Client: The target is a thioesterase from an unclassified Nocardioides, possibly just one domain of it: MADLPERLAAIFADPPCAASLSTRVLDTRLRVAEPDATADAAHFSLELPQEAFGATGTAESYYLFLAASKALSGHVWAMYGDPGSEIESSMSLFSSVREPGTLTLTTEVLKKGRTIAFFRVTIQQNRKVIAECRSTRVFQA

The starting minibinder is: MTIEEFKEEAKKLAKENGLAVKLFSLTENGEKYLQAIVVKKNGVDAVRIKYTDDEETIKKALEEFKKLLEEAQ

Predicted complex (target, then binder):
Amino acid sequence: MADLPERLAAIFADPPCAASLSTRVLDTRLRVAEPDATADAAHFSLELPQEAFGATGTAESYYLFLAASKALSGHVWAMYGDPGSEIESSMSLFSSVREPGTLTLTTEVLKKGRTIAFFRVTIQQNRKVIAECRSTRVFQA
Amino acid sequence: MTIEEFKEEAKKLAKENGLAVKLFSLTENGEKYLQAIVVKKNGVDAVRIKYTDDEETIKKALEEFKKLLEEAQ
């Protein structure tokens, strides 16, 4: 695991076939934020584009969720060579995002068993937590 | 149609179509929703229902989701 930050950076520098196809906008706007990724946590930045905003002038929750899901899949793939199959996911949106700009995402391993694992992704804007995602994934043993 | 029936049917349709479909629960402003996303090459489409919506509203949301899947083909 000493090379985890390098593996994570490589995954996001050359967008892999892993993760869903998702929008191409997300592929170029989600980046590894810090080179100090560990087995337990990784950090990303997201440049939230204008097209992520809906008619109400706030960012669409599904764009935030997709970014979190993609970041987590990259972290998990760098860790285990397999992003797993997501069987349950949720997001609590605490604050609206009203302007384009940079968000930060922190992916965390809450618990890893042999076949099932639990993760969290925290989304921040200006150091304020705006959303928290939870994901449960299953892996082939 | 109940929320749980919607989840089961949406997962089944995703498998049948080989498309990137995501389901997640959303909590916002004290309200709980289920959101189903169809991920396309150049964008996403989504259907959102409240956990408190009546069964007719949920059934209509599934029909709309099916149309989104057909259009993504």
């Amino acid at each position: 695991m000493a090379d985890l930050p390098e593996r994570l950076a490589a995954i996001f520098a050359d967008p892999p076939c892993a993760a869903s196809l998702s929008t191409r906008v997300l592929d170029t706007r989600l980046r590894v934020a810090e080179p100090d990724a560990t087995a337990d946590a990784a950090h990303f930045s997201l440049e939230l584009p204008q097209e992520a905003f809906g008619a109400t002038g706030t960012a669409e929750s599904y764009y935030l969720f997709l970014a979190a899901s993609k970041a987590l899949s990259g972290h998990v793939w760098a860790m285990y060579g397999d992003p797993g199959s997501e069987i349950e996911s949720s997001m609590s949106l605490f604050s609206s995002v009203r302007e384009p700009g940079t968000l930060t995402l922190t992916t965390e391993v809450l618990k890893k068993g042999r076949t099932i694992a639990f993760f969290r992704v925290t989304i921040q804007q200006n150091r304020k937590v705006i959303a928290e995602c939870r994901s449960t994934r299953v892996f082939q043993a | 149609m109940t929320i749980e029936e919607f989840k089961e049917e949406a997962k089944k349709l995703a498998k049948e179509n080989g498309l990137a479909v995501k389901l997640f629960s959303l909590t916002e402003n004290g309200e709980k929703y289920l959101q189903a996303i169809v991920v396309k090459k150049n964008g996403v489409d989504a259907v959102r229902i409240k956990y408190t919506d009546d069964e007719e509203t949920i059934k209509k949301a599934l029909e709309e989701f099916k149309k989104l899947l057909e259009e993504a083909q």

Where do they meet?

Consultant: The binder's first strand pairs with a target strand, Ser25 and Thr27 making backbone hydrogen bonds along the target's Ser89, Met91 and Leu93. The binder's sheet also covers a target helix bearing Ser61, Tyr62, Phe65 and Leu66. All structures and outcomes here are computed predictions, not assay results.

Client: Would an F24W variant outcompete the starting sequence?

Consultant: No, it is predicted to lose. The binder's Phe24 nestles among the target's Tyr62, Phe65, Ser89 and Met91. Tryptophan reaches Ser61 but leaves Ser89, and the binder's Leu23 loses its backbone hydrogen bond there. The larger ring may pry the strands apart.

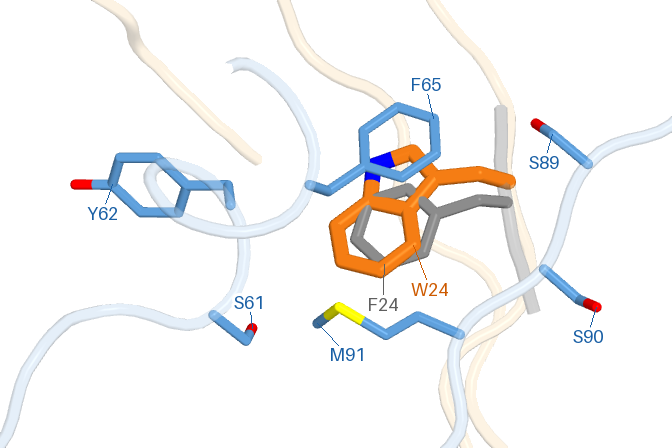
F24W near the target's Tyr62, Phe65 and Met91, with the old side chain gray, the new one orange and target residues blue. These views use one predicted model apiece and draw its polar contacts as dashes; the text counts only contacts that most of the models share.

Client: Imagine F24L/L26I instead. How would affinity compare?

Consultant: Predicted affinity is much lower. Leu24 gives up the target's Tyr62 and Ser89 while picking up Ser90, and Ile26 loses its Ser61. The binder's Ser25 also unpairs from Ser89, so reshaping both side chains seems to loosen the strand.

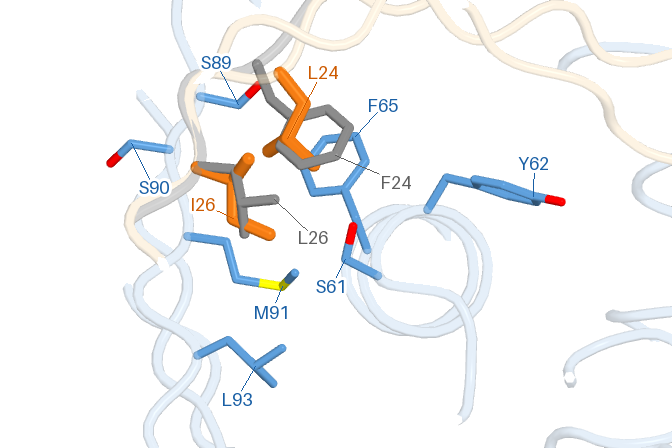
F24L/L26I beside the target's Ser61, Tyr62, Phe65 and Met91.

Client: After F24R/L26M, is binding more or less avid?

Consultant: Far less, in the prediction. The binder cannot be placed reliably, so there are no new contacts to read. Putting arginine's charge into a greasy pocket is a plausible cause, though the methionine may contribute.

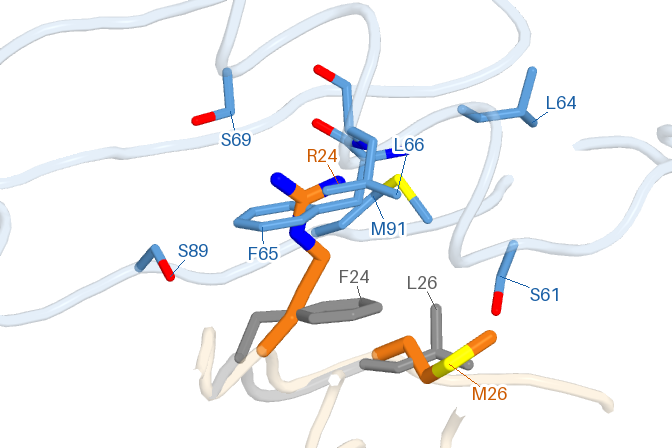
F24R/L26M overlaid on the starting pose, near the target's Phe65, Leu66 and Met91.

Client: What happens to affinity with Q35R/K41L?

Consultant: Predicted affinity falls. Arg35 keeps glutamine's hydrogen bond to the target's Ser61, and Leu41, in a loop, leans on the target's Arg24, which lysine only grazes. However, the binder's Val44 and Ala46 lose the target's Leu66 and Tyr62 respectively, perhaps outweighing that gain.

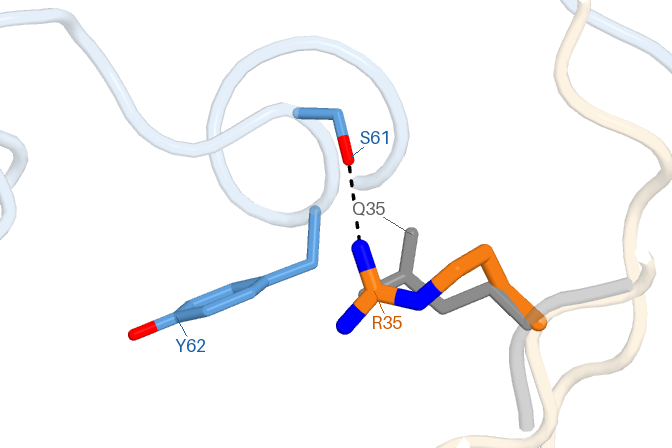
Q35R beside the target's Ser61 and Tyr62.

Client: Would L26A/K41R beat the starting sequence?

Consultant: No, it is expected to lose. The binder's Leu26 rests against the target's Ser61 and Met91, whereas alanine scarcely reaches Met91. Arg41 finds no lasting partner. Lost hydrophobic contact at position 26 is the likelier explanation.

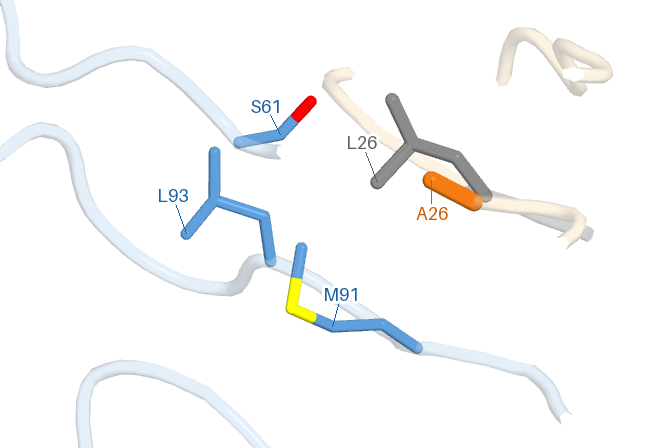
L26A near the target's Ser61, Met91 and Leu93.

Client: Suppose the only difference is K11A/N42A. How does affinity compare?

Consultant: Predicted affinity is roughly unchanged. Neither position, one in a helix and one in a loop, engages the target before or after. The binder's Leu19 picks up the target's Ser20 without evident benefit, and the starting sequence remains the parent.

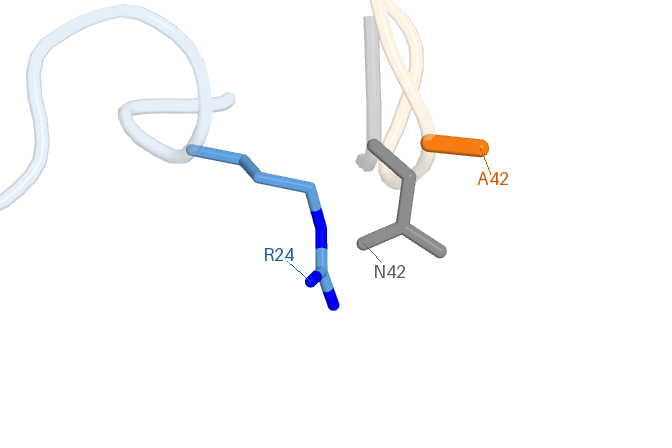
N42A near the target's Arg24.

Client: Does F24R/S25E make binding more or less avid?

Consultant: Much less, by prediction, and no dependable arrangement emerges. Arginine again replaces the pocket's aromatic ring, while glutamate adds charge where the binder's Ser25 pairs with the target's Ser89 and Met91. Either could be disruptive.

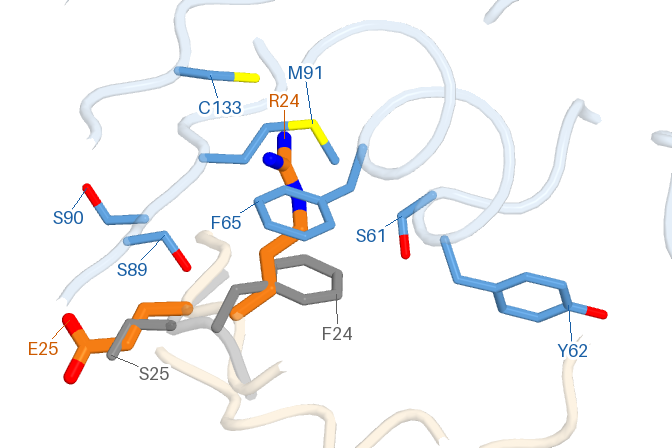
F24R/S25E overlaid on the starting pose, near the target's Phe65, Ser89, Ser90 and Met91.

Client: What does L26M/V39T do to affinity?

Consultant: Predicted affinity falls sharply. Met26 keeps leucine's partners, the target's Ser61 and Met91. Threonine retains the target's Ser22 but loses Leu66, which Val39 touches. A hydroxyl may suit that nonpolar neighbor poorly, although the two mutations cannot be separated.

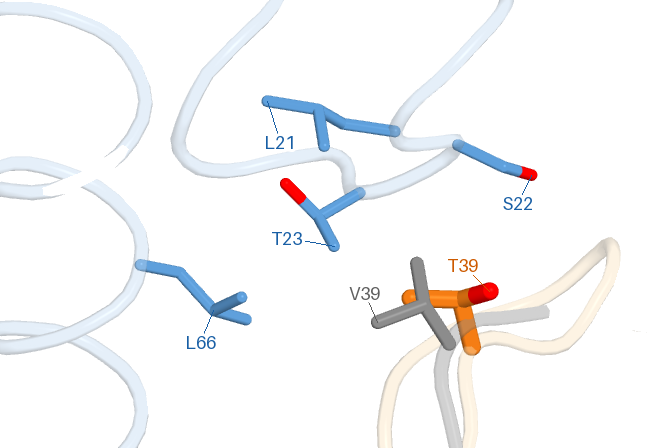
V39T near the target's Leu21, Ser22, Thr23 and Leu66.

Client: Would L26G/N42Y outcompete the parent sequence?

Consultant: No, it is predicted to lose badly, and its placement is uncertain. Glycine removes the side chain covering the target's Met91 and tends to destabilize strands. The binder's Asn42 has no regular partner to lose, so I suspect the glycine more.

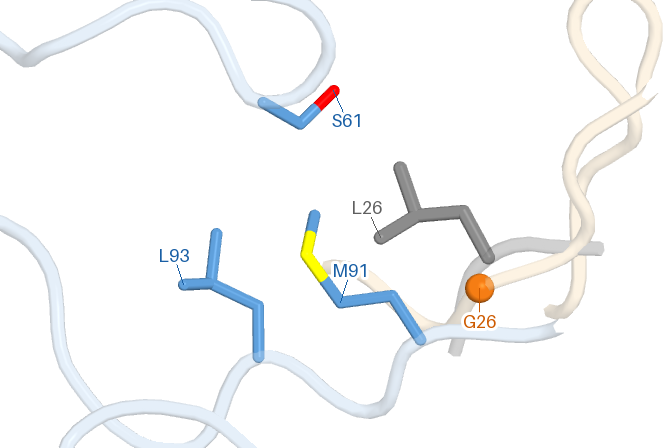
L26G overlaid on the starting pose, near the target's Ser61, Met91 and Leu93.

Client: Imagine Q35Y/V39I. How would affinity compare?

Consultant: Predicted affinity is higher, making this the parent sequence. Tyr35 preserves the hydrogen bond to the target's Ser61 and adds contact with Tyr62, which may help. Yet Ile39 only brushes the target's Ser22, Thr23 and Leu66, and the binder's Leu23 loses its bond to Ser89, so contacts explain the gain only partly.

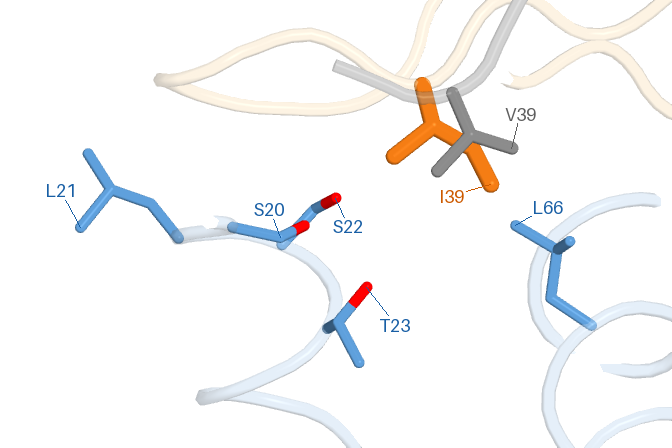
V39I near the target's Leu21, Ser22, Thr23 and Leu66.

Client: After S25V/E28W, is binding more or less avid?

Consultant: Far less, according to the prediction, with no trustworthy docking. Both positions lie on the pairing strand, Ser25 bonding to the target's Ser89 and Met91, and Glu28 meeting its Leu93. Branching or bulk might obstruct that close approach.

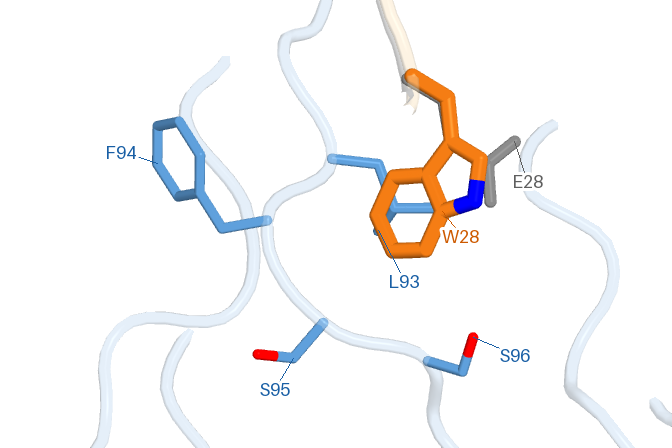
E28W overlaid on the parent's pose, near the target's Leu93, Phe94 and Ser95.

Client: What happens to affinity when L23F/Y35E is introduced?

Consultant: Predicted affinity rises, and both mutations carry forward. Phe23 restores the backbone hydrogen bond to the target's Ser89. Glu35 gives up the target's Tyr62 but still bonds to its Ser61, now joined by the binder's Arg48 and Phe24. The binder's Ser25 also regains the target's Ser90. Glutamate may help position the oppositely charged arginine.

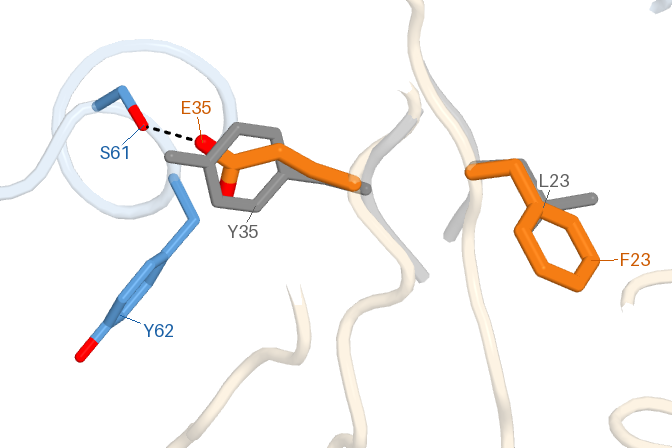
L23F/Y35E, with the target's Ser61 and Tyr62 drawn.

Client: Would F24L/D45K outcompete this parent?

Consultant: No, it is predicted to lose. Leu24 gains the target's Ser90 but misses Ser61 and Tyr62, and Lys45 drops aspartate's faint touch on Tyr62. The target's Leu66 swaps the binder's Ile37 for Ile39. Leucine again seems too small for the pocket.

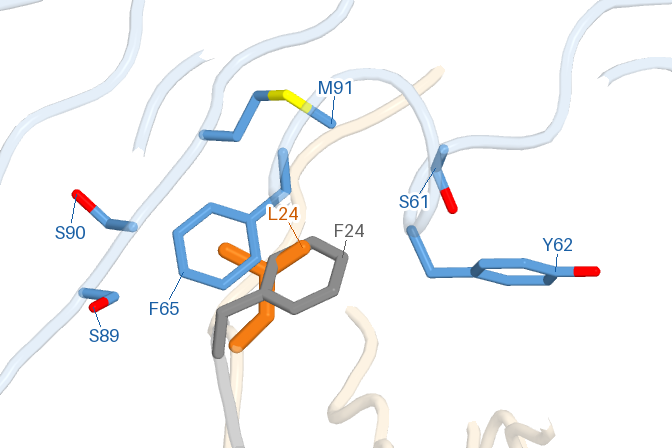
F24L among the target's Ser61, Tyr62, Phe65 and Met91.

Client: Suppose the parent carries E35Y/I37M. How does affinity compare?

Consultant: Predicted affinity is much lower. Tyr35 still bonds to the target's Ser61, and Met37 keeps isoleucine's partners, the target's Tyr62, Phe65 and Leu66. But the binder's Phe24 and Arg48 lose Ser61, and its Ser25 loses Ser90. Those contacts come and go with Glu35, suggesting it supports them, though the more flexible methionine may share the blame.

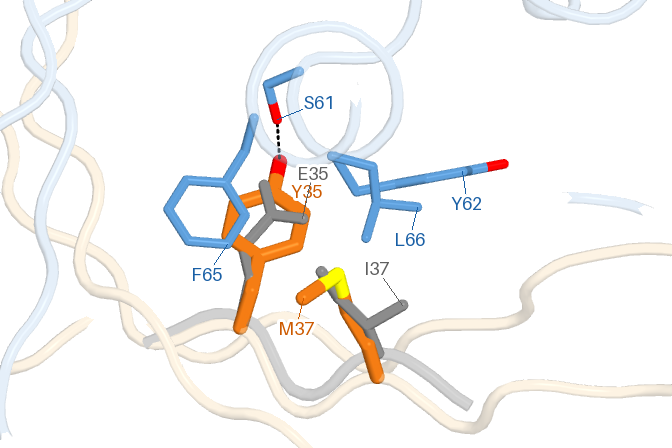
E35Y/I37M beside the target's Ser61, Tyr62, Phe65 and Leu66.

Client: With G43L, is binding more or less avid?

Consultant: Less, the prediction suggests. Neither residue holds onto the target, so contacts do not explain it. Glycine at the start of the binder's third strand may allow a backbone shape that leucine resists.

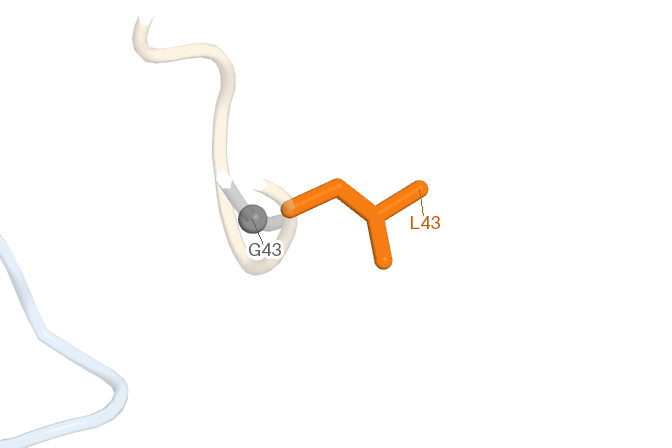
G43L, with no target residue close enough to draw.

Client: What does K22Y do to affinity?

Consultant: Predicted affinity falls. In the parent sequence, Lys22 lies against the target's Leu66 and forms a salt bridge with its Glu86. Tyrosine keeps neither, and a new contact between the binder's Thr27 and the target's Ser92 apparently cannot compensate.

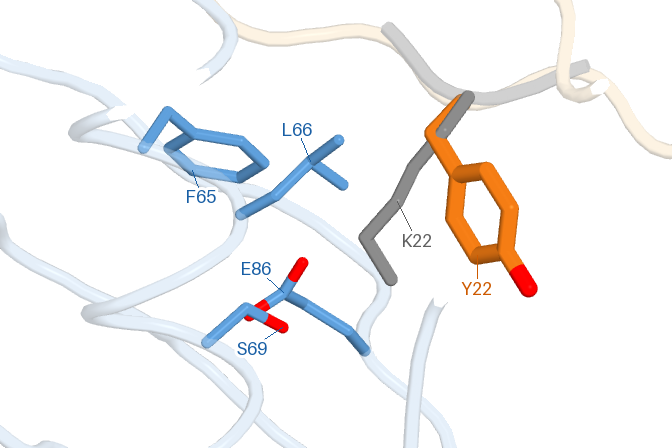
K22Y near the target's Phe65, Leu66 and Glu86.

Client: Would F24I beat the parent sequence?

Consultant: No, it is expected to lose. Of phenylalanine's partners on the target, isoleucine retains only Phe65. The binder's Thr27 gains the target's Ser92, but its Ile37 loses Leu66. Hydrophobicity seems insufficient without the ring's reach and flat shape.

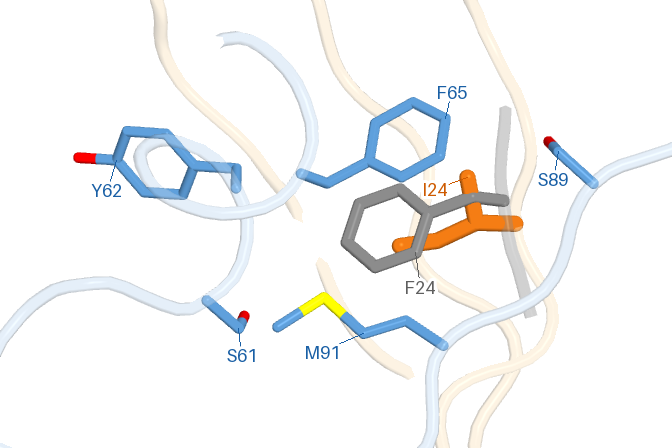
F24I among the target's Tyr62, Phe65, Ser89 and Met91.

Client: Imagine F24Y. How would affinity compare?

Consultant: Predicted affinity is higher, so the mutation is kept. The ring still sits among the target's Tyr62, Phe65, Ser89 and Met91, while the residue now hydrogen bonds to Ser61 and the backbone of Tyr62. The binder's Val44 also reaches the target's Tyr63. The added hydroxyl seems to satisfy the pocket's polar end without sacrificing fit.

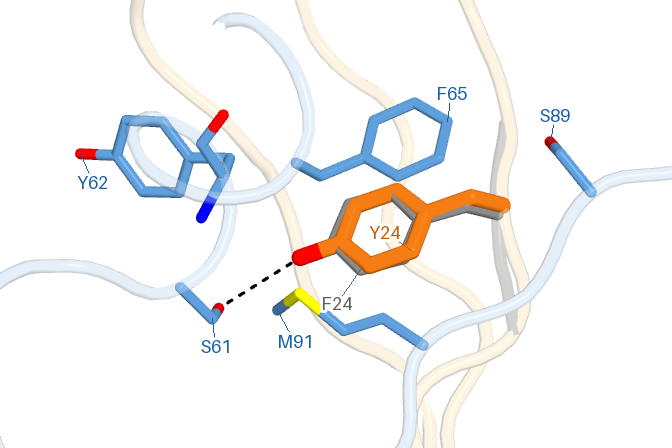
F24Y among the target's Ser61, Tyr62, Phe65 and Met91.

Client: Which design is best overall?

Consultant: That last variant, which differs from the start by L23F/F24Y/Q35E/V39I. It is predicted to bind far better, with a confidently modelled interface. Its sequence is: MTIEEFKEEAKKLAKENGLAVKFYSLTENGEKYLEAIVIKKNGVDAVRIKYTDDEETIKKALEEFKKLLEEAQ

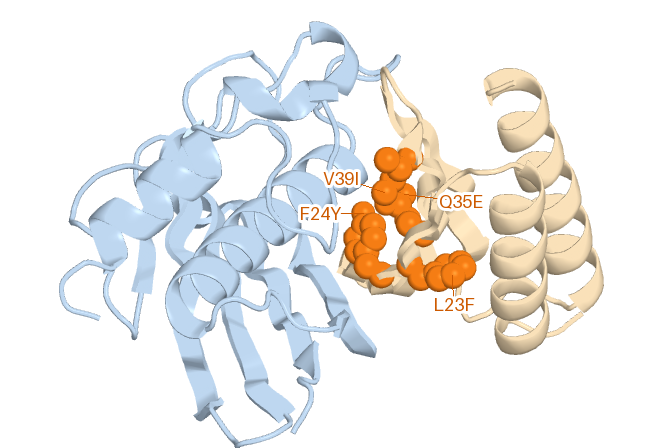
The final complex, with the target pale blue, the binder pale orange and side chains that differ from the start as orange spheres.

Client: What does this target want from a binder?

Consultant: The predictions favor a binder strand whose residues 23, 25 and 27 bond through their backbones along the target's Ser89 to Leu93. Position 24 prefers a single aromatic ring, ideally tyrosine, whose hydroxyl can reach the target's Ser61. Lys22 supplies a positive charge for the target's Glu86, and Leu26 covers its Met91.

Across the binder's sheet, Glu35 and Arg48 offer polar partners for the target's Ser61, while Ile37, Val44 and Ala46 cover the hydrophobic helix face around its Tyr62. Ile39 meets the target's Leu21. Phe23, Glu35 and Ile39 each arrive alongside another mutation, so their individual value is less certain.

The predictions argue against tryptophan or isoleucine at binder position 24, tyrosine at 22 and leucine at 43. On evidence from paired mutations, they also discourage leucine or arginine at 24, shrinking Leu26, a polar residue at 39, and bulk or charge replacing Ser25.